Engineer: The target is the nicotinamide riboside transporter PnuC from Flavobacteriia.

Target sequence: MRWVELFSALFNLAYVLGIIRLKRWAWFAGGIGCLLAVWLFWDQGLYLEALLNVAYTAMAGYGWMHWGQPRAQRPLFSLDVWAKFGWVAGGCLVAWPLGWLFHAYTPNPNPFLDAGIFTFSLVATYGQAQRCMDNWWAWMAINTAMVALCLLRDMPIYAVYSALMAGLSWKGWMNWKNEDLAQADT

Starting minibinder: SEELRKEVIDAAIDAVKAIIIDINSPDDEETDDLALSKMARLFVLMVKLFKAEKEEEEEEEEHN

Predicted complex (target, then binder):
């Protein structure tokens, strides 16, 4: 069990580092991490979380396939204000019924908060797969919320990890922004 | 088993080294393939380690 947790976290870190540098193999690393998470959640009786990680694994497959296409077909981009609003609203509509599922099927003291984090993490990951630079702002918000949640639950090690992920989200934004500017100059 | 654990640790070190080299070598297809290969090997060895540890737990239960 401890091996699965350790390696799931290591593959997730490799995923983040690879995504920051726009490496296709990052999706392989993230896919492995999500597969290990499916096994971990299933073994702990957290079947809803396991099924949601199957969705993350499928997203890794999509990201791998999309990032294998020619560079002209996968440019970096940003969403306009209306598209951002649409994604936020859609995420809220999905998170609401998921919150009820968390309430019913998990021992979660904050089921709607966790459902929101989970839903918007999936949206942000889709944004990464689509090469949308705004995904990093979503991750900065998500990881900041995770720091607060972990501190409220007296889980300081996970709070430190989430703070690290928030910092990496800022670096991801900076690197993708610089790459987008470089592409515009050509 | 200690031998399998050592193999997993060595594969993890190899994967970390390949990733660090690849991150510092932009647009290098050879380092991309190496990083992917090392991570794939690590994954295979991890599955073997998990199976071996589960078998050890079952043997301990039979002993007790």
């Amino acid at each position: 069990m401890r091996w699965v947790e350790l390696f799931s976290a290591l593959f997730n870190l490799a995923y983040v580092l690879g995504i920051i540098r726009l490496k296709r193999w990052a999706w392989f690393a993230g896919g492995i991490g999500c597969l290990l998470a499916v096994w971990l959640f299933w073994d702990q009786g957290l079947y809803l979380e396991a099924l949601l990680n199957v969705a993350y694994t499928a997203m890794a497959g999509y990201g791998w396939m999309h990032w294998g296409q020619p560079r002209a077909q996968r440019p970096l981009f940003s969403l306009d204000v209306w598209a951002k609003f649409g994604w936020v609203a859609g995420g809220c509509l999905v998170a609401w019924p998921l919150g009820w599922l968390f309430h019913a099927y998990t021992p979660n003291p904050n089921p709607f908060l966790d459902a929101g984090i989970f839903t918007f993490s999936l949206v942000a990951t889709y944004g990464q797969a689509q090469r949308c630079m705004d995904n990093w702002w979503a991750w900065m918000a998500i990881n900041t919320a995770m720091v607060a949640l972990c501190l409220l639950r007296d889980m300081p090690i996970y709070a430190v990890y989430s703070a690290l992920m928030a910092g990496l989200s800022w670096k991801g934004w900076m690197n993708w922004k610089n790459e987008d500017l470089a592409q515009a100059d050509t | 088993s200690e031998e399998l654990r050592k193999e997993v640790i060595d594969a993890a070190i190899d994967a970390v080294k390949a990733i660090i080299i690849d991150i510092n070598s932009p647009d290098d297809e050879e380092t991309d393939d190496l990083a992917l290969s090392k991570m794939a090997r690590l994954f295979v060895l991890m599955v073997k380690l998990f199976k071996a540890e589960k078998e050890e737990e079952e043997e301990e239960e039979e002993h007790n």

Analyst: Every structure and outcome here is a model's prediction about the interface, and none is a laboratory measurement.

Engineer: The first mutant is L36E/F43W. In the starting template, binder Leu36 rests against the target's Trp25, Phe28 and Trp64, and binder Phe43 against its Ile32. How does it fare?

Analyst: It is less likely to bind, by the model, which cannot place it confidently on the target. A charged glutamate probably suits that aromatic patch poorly, though the bulkier tryptophan may contribute. The template stays.

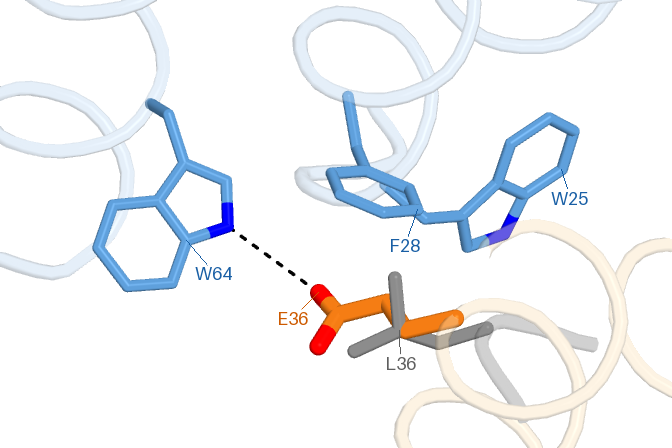
L36E beside target Trp25, Phe28 and Trp64, with the old side chain gray, the new one orange and target residues blue. Here and below, any dashes link polar atoms that lie close in one sampled model; the description keeps to bonds found in a majority of the models.

Engineer: What about I19F/M39V? Binder Ile19 touches target Trp25, and binder Met39 lies against target Phe11, Trp25 and Phe28.

Analyst: That is computed to be highly unfavorable, so neither mutation is kept. No reliable pose emerges. Valine may be too short to fill methionine's place among the rings, or phenylalanine may crowd the region around Trp25.

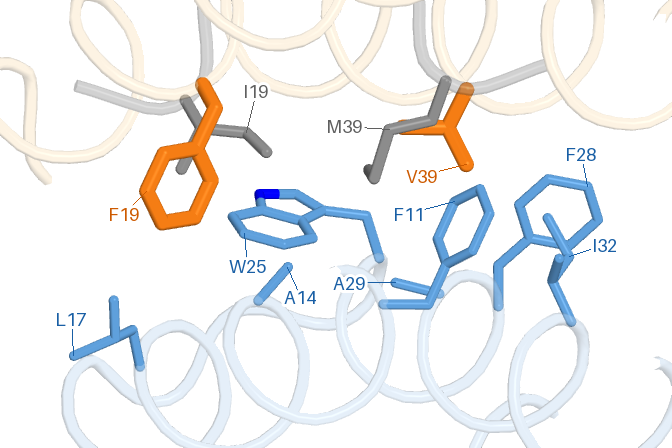
M39V and I19F, with target residues including Phe11, Trp25 and Phe28.

Engineer: Next is F43S/L49F, where the binder's Phe43 meets target Ile32 and its Leu49 meets target Trp3.

Analyst: This mutant is expected to be a stronger binder and becomes the template. Ser43 still touches Ile32, Phe49 sits against Trp3, and binder Phe50 gains contact with target Phe7. Better aromatic packing at this end of the second helix is a plausible cause, but the two mutations arrive together.

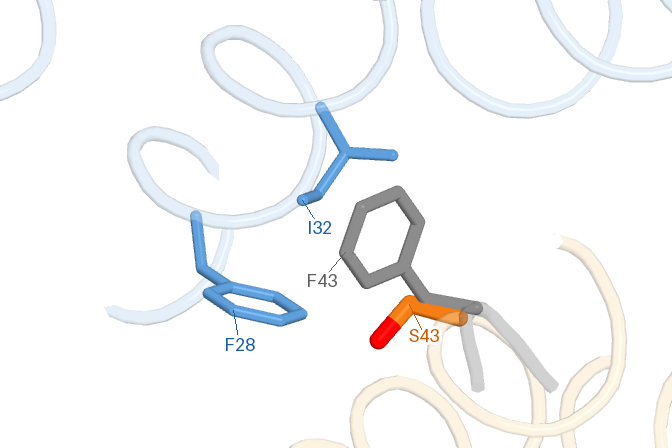
F43S with target Phe28 and Ile32.

Engineer: And I9M/A12V/L42I/F50M? Binder Ile9 and Ala12 only graze target Trp3 and Phe7, respectively. Binder Leu42 touches target Phe11, while binder Phe50 reaches the target's Trp3, Val4, Phe7, Leu36 and Trp39.

Analyst: It is inferior by the score and is dropped. Met9 and Val12 make no lasting contact, Ile42 keeps Phe11, and Met50 loses target Leu36. A flexible methionine may fill that site less well than a ring, though any of the four mutations could matter.

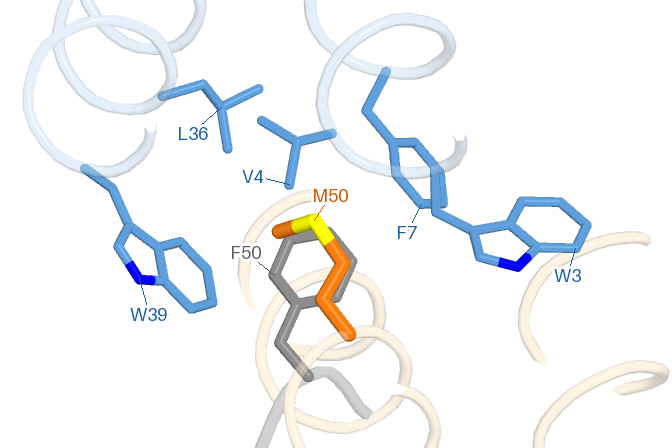
F50M among target Trp3, Val4, Phe7, Leu36 and Trp39.

Engineer: Consider I23V/S25G/L36F/M39L. Binder Ile23 leans on target Arg21 and makes a backbone hydrogen bond with it, and binder Ser25 brushes target Lys23. The binder's Leu36 and Met39 share target Trp25 and Phe28, also reaching Trp64 and Phe11, respectively.

Analyst: By the model, it is more likely to bind, and all four mutations carry forward. Phe36 and Leu39 keep their predecessors' partners, Val23 adds Trp25, and Gly25 makes a backbone hydrogen bond with Arg21. Binder Asp27 now forms salt bridges with Arg21 and Lys23, although it sits near the like-charged target Glu179, and binder Asp22 loses its backbone bond to Lys23. Glycine's flexibility may let the loop settle against the positive residues, but no single mutation can take the credit.

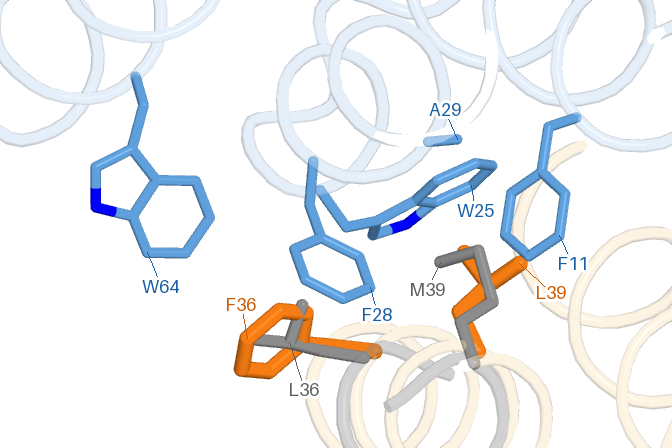
M39L and L36F with target Phe11, Trp25, Phe28, Ala29 and Trp64.

Engineer: What happens with S43F/E57A? Binder Ser43 touches target Ile32, and binder Glu57 has no regular partner on the target.

Analyst: The two designs are about level by the score, so the template stands. Phe43 touches Ile32 as serine does, and Ala57 stays out of contact. This suggests that the earlier gain owes more to Phe49 than to Ser43, unless E57A masks a difference.

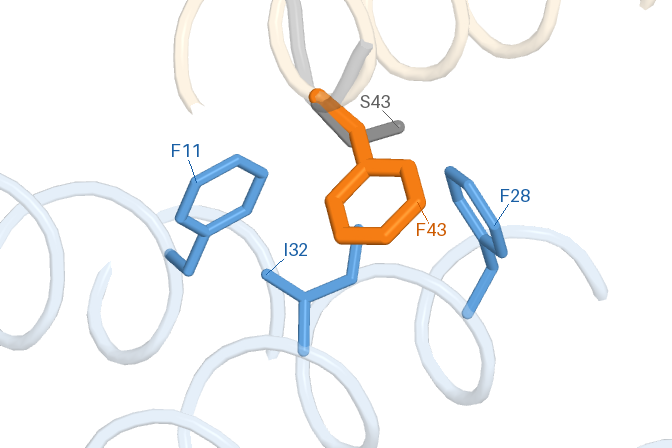
S43F with target Phe11, Phe28 and Ile32.

Engineer: Then R5Y/S43I, replacing binder Arg5, which lies against target Trp3, and again the serine beside target Ile32.

Analyst: A weaker binder is expected, and the mutant is set aside. Tyr5 keeps Trp3, and Ile43 spreads onto target Phe11 and Phe28, while binder Ala40 loses Phe28. The branched isoleucine may disturb its neighbors' packing, or arginine may suit Trp3 better. Added contacts do not guarantee a gain.

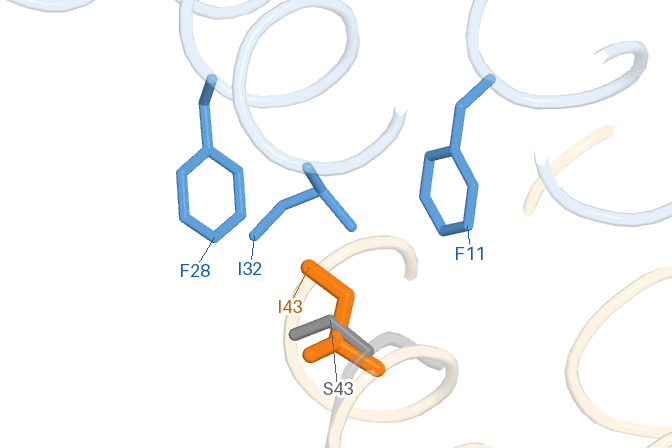
S43I with target Phe11, Phe28 and Ile32.

Engineer: How about A35V/F49L? Binder Ala35 sits against target Trp25, and binder Phe49 against target Trp3.

Analyst: The pair is computed to be unfavorable and is not kept. Val35 still meets Trp25, but Leu49 has no stable contact, and binder Glu53 hydrogen-bonds to Trp3 instead. That fits a preference for a ring at 49, although valine, which favors helices less than alanine, may also cost something.

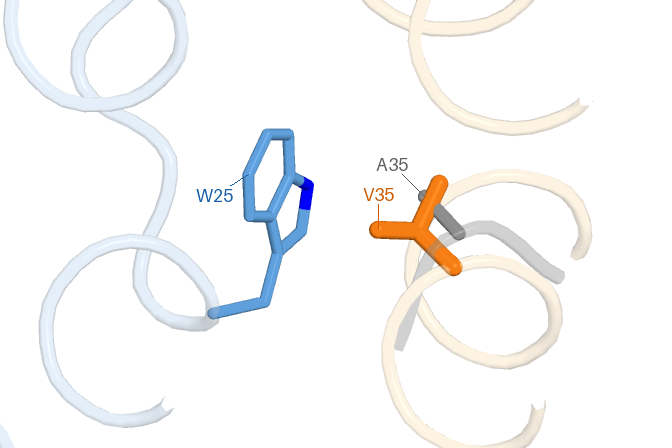
A35V beside target Trp25.

Engineer: In D27Q/F36V, the binder residues replaced are Asp27, salt-bridged to target Arg21 and Lys23, and Phe36, against target Trp25, Phe28 and Trp64.

Analyst: This one is far less likely to bind, by the model, and the template is unchanged. Gln27 manages only a hydrogen bond to Lys23, and Val36 reaches only Trp25. Losing charge pairing and aromatic coverage at once probably explains the drop.

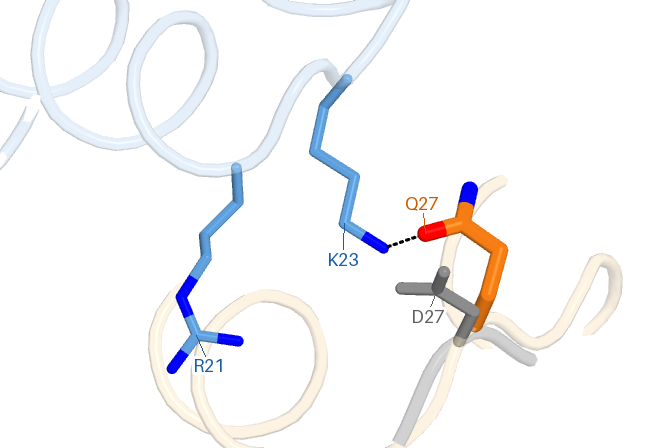
D27Q with target Arg21 and Lys23.

Engineer: What of A12S/V16F/F49L/F50D? Binder Ala12 and Val16 skim target Leu10. Binder Phe49 touches target Trp3, and binder Phe50 the target's Trp3, Val4, Phe7, Leu36 and Trp39.

Analyst: The score rates it inferior, so it is discarded. Ser12 grazes Phe7, Phe16 gains target Leu10, Leu13 and Ala14, binder Ile19 adds target Ala14 and Leu17, and Leu49 touches Trp3 and Phe7. Asp50, however, hardly reaches Val4 and Trp39. A short, charged side chain at that hydrophobic site likely outweighs the new packing.

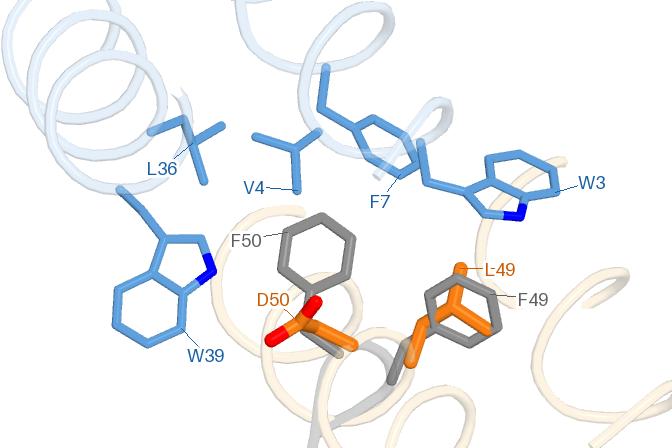
F50D and F49L with target Trp3, Val4, Phe7, Leu36 and Trp39.

Engineer: Take V8A/A40Q. Binder Val8 packs against target Phe7, and binder Ala40 is next to target Phe28.

Analyst: It is computed to be favorable and takes over as the template. Ala8 only brushes Phe7, which binder Phe49 now contacts, and Gln40 lies against Phe28. Perhaps the smaller residue makes room for Phe49, or glutamine's longer chain covers Phe28 better.

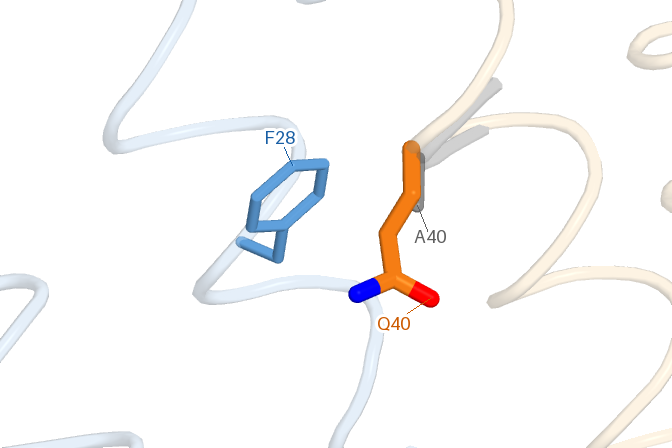
A40Q beside target Phe28.

Engineer: And I19T/D27E? Binder Ile19 touches target Trp25, and binder Asp27 pairs with target Arg21 and Lys23.

Analyst: The model finds it less likely to bind, so the template holds. Thr19 keeps Trp25, but Glu27 trades aspartate's partners for a salt bridge with target Arg71, and binder Leu39 loses contact with target Ala29. Side-chain length seems to matter at 27 as well as charge, though the more polar threonine could share the blame.

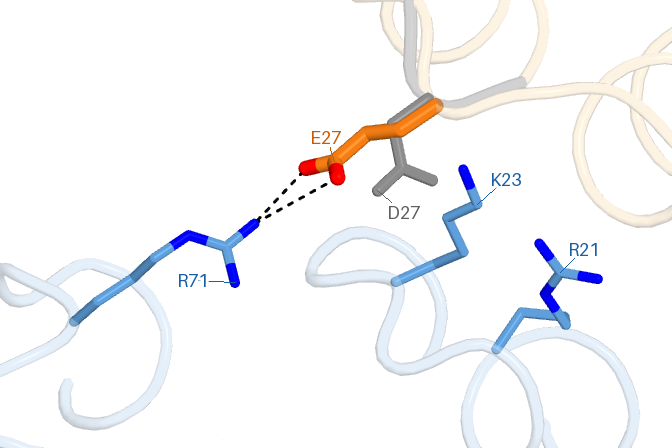
D27E with target Arg21, Lys23 and Arg71.

Engineer: Next comes A8G/M46E. Binder Ala8 is in light contact with target Phe7, and binder Met46 rests on the target's Phe7, Phe11 and Leu36.

Analyst: It is expected to be a much weaker binder and is rejected. Gly8 still grazes Phe7, while Glu46 keeps methionine's neighbors and hydrogen-bonds to target Ser8. Packing shifts elsewhere, with binder Phe50 losing Trp3 and Phe7. Burying a charge probably costs more than those hydrogen bonds repay, and glycine may loosen the first helix.

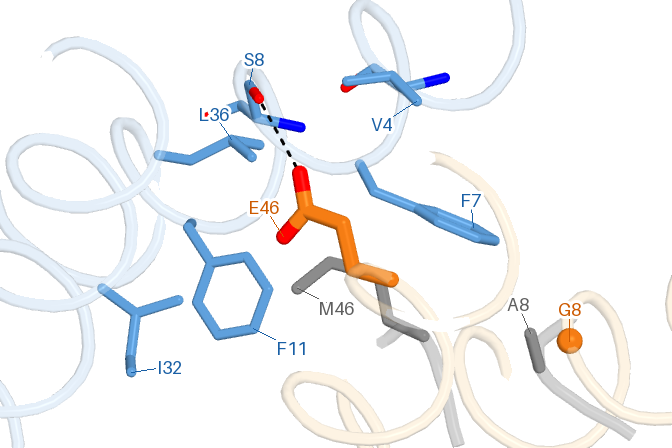
M46E and A8G, with target residues including Phe7, Ser8, Phe11 and Leu36.

Engineer: What about R5F/D27Q/L39V/F50I? Binder Arg5 touches target Trp3, and binder Asp27 bridges target Arg21 and Lys23. Binder Leu39 contacts target Phe11, Trp25, Phe28 and Ala29, and binder Phe50 the hydrophobic patch around target Phe7.

Analyst: That mutant is far inferior by the score, and nothing carries forward. Phe5 keeps Trp3, but Gln27 is left with a hydrogen bond to Lys23, Val39 loses Trp25, and Ile50 holds only target Val4 and Trp39. The binder's Ile9, Val23 and Leu42 also shed contacts. Several anchors appear to weaken together.

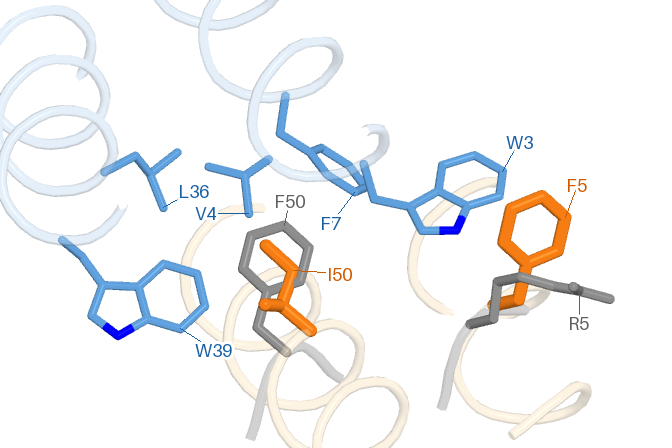
F50I and R5F with target Trp3, Val4, Phe7, Leu36 and Trp39.

Engineer: How does L4P/D32S do? Binder Leu4 has no consistent target contact, and binder Asp32 forms a salt bridge with target Lys23.

Analyst: It is superior by the score and becomes the template. Pro4 stays off the target, Ser32 hydrogen-bonds to Lys23, and binder Phe50 loses target Leu36. These contacts do not explain the gain. The salt bridge may simply be dispensable, since binder Asp22 and Asp27 already pair with Lys23.

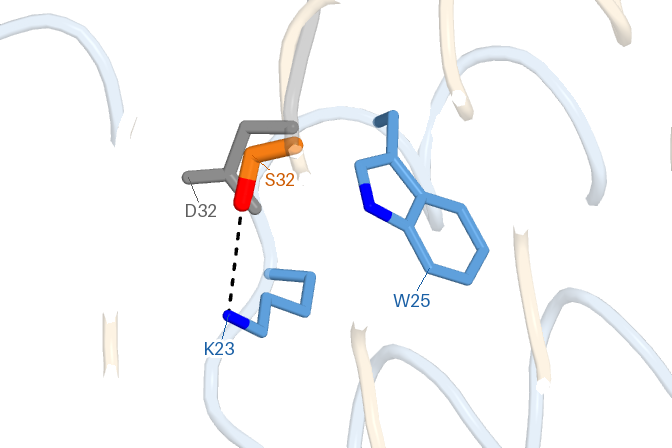
D32S with target Lys23 and Trp25.

Engineer: Then D27E/F50Y. Binder Asp27 pairs with target Arg21 and Lys23 near target Glu179, and binder Phe50 touches target Trp3, Val4, Phe7 and Trp39.

Analyst: The combination is computed to be unfavorable and is not adopted. Glu27 loses the salt bridges yet stays near Glu179, binder Gly25 loses its bond to Arg21, and Tyr50 only skims Trp39. An extra methylene and an extra hydroxyl look conservative, but both sites seem to need a close fit.

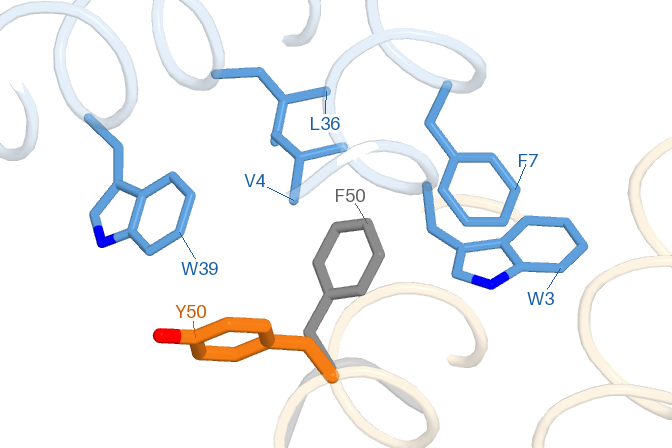
F50Y with target Trp3, Val4, Phe7, Leu36 and Trp39.

Engineer: And R5D/D22T? Binder Arg5 lies against target Trp3. Binder Asp22 packs against target Lys23, forms a salt bridge with it and hydrogen-bonds to target Trp25.

Analyst: A far weaker binder is expected, with no trustworthy pose, so the template remains. Threonine cannot supply the salt bridge, and aspartate lacks arginine's long, positive side chain to lay over a tryptophan ring. Either loss could be responsible.

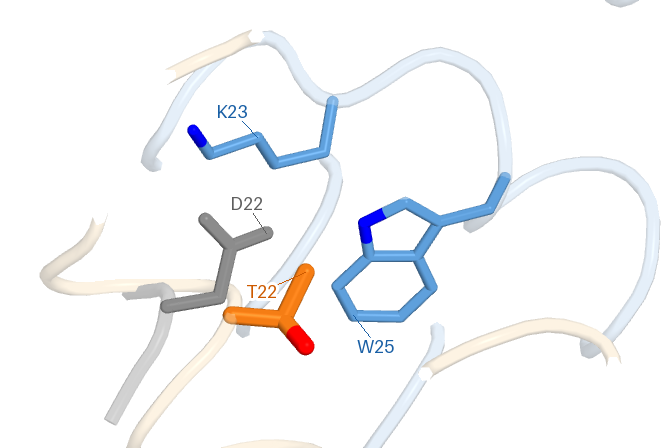
D22T with target Lys23 and Trp25.

Engineer: Consider A12W/V23W/A35W/F36G. Binder Ala12 grazes target Phe7 and Leu10. The binder's Val23, Ala35 and Phe36 all touch target Trp25, with Val23 also bonding through the backbone to target Arg21, and Phe36 covering target Phe28 and Trp64.

Analyst: By the model, it is much less likely to bind, and it is dropped. Its placement is too uncertain to read contacts from. The tryptophans probably crowd spaces suited to small residues, while glycine removes a well-packed ring.

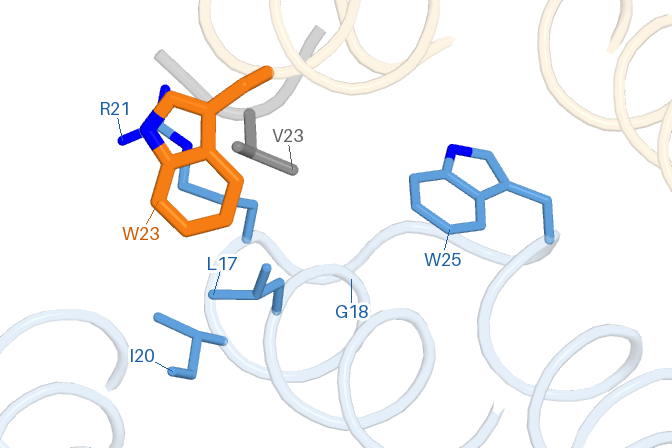
V23W with target Leu17, Gly18, Ile20, Arg21 and Trp25.

Engineer: Which design is best overall?

Analyst: The current template, which carries L4P/V8A/I23V/S25G/D32S/L36F/M39L/A40Q/F43S/L49F. It is expected to be a far stronger binder than the starting design, and its predicted interface is confident.

Final sequence: SEEPRKEAIDAAIDAVKAIIIDVNGPDDEETSDLAFSKLQRLSVLMVKFFKAEKEEEEEEEEHN

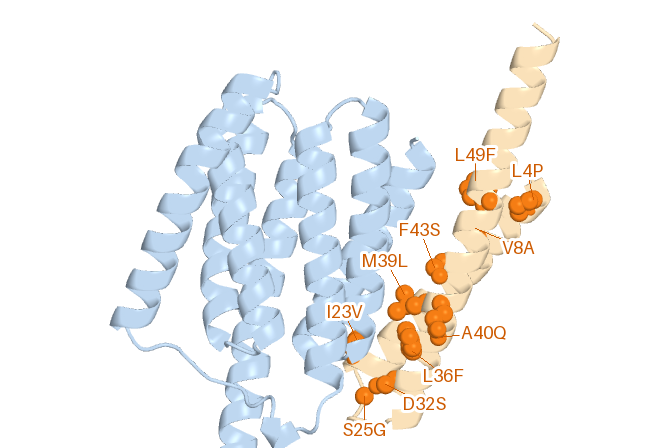
The final complex, with the target pale blue, the binder pale orange and side chains that differ from the start as orange spheres.

Engineer: So what does this target want from a binder?

Analyst: The predictions favor a hydrophobic face on the second helix, though mutations always come in groups, so each preference is an inference. Binder Phe36 and Leu39 cover the target's Trp25 and Phe28, binder Leu42 and Met46 its Phe7 and Phe11, and binder Phe49 and Phe50 its Trp3 and Phe7. Position 43 tolerates serine or phenylalanine.

Around the loop, they favor aspartates at binder positions 22 and 27, facing the target's positive Lys23 and Arg21, with glycine at 25 and serine sufficing at 32. They disfavor acidic residues at binder positions 36, 46 and 50, valine at 36 or 39, glutamate or glutamine at 27, crowding target Trp25 with large rings, and every replacement tried for Phe50.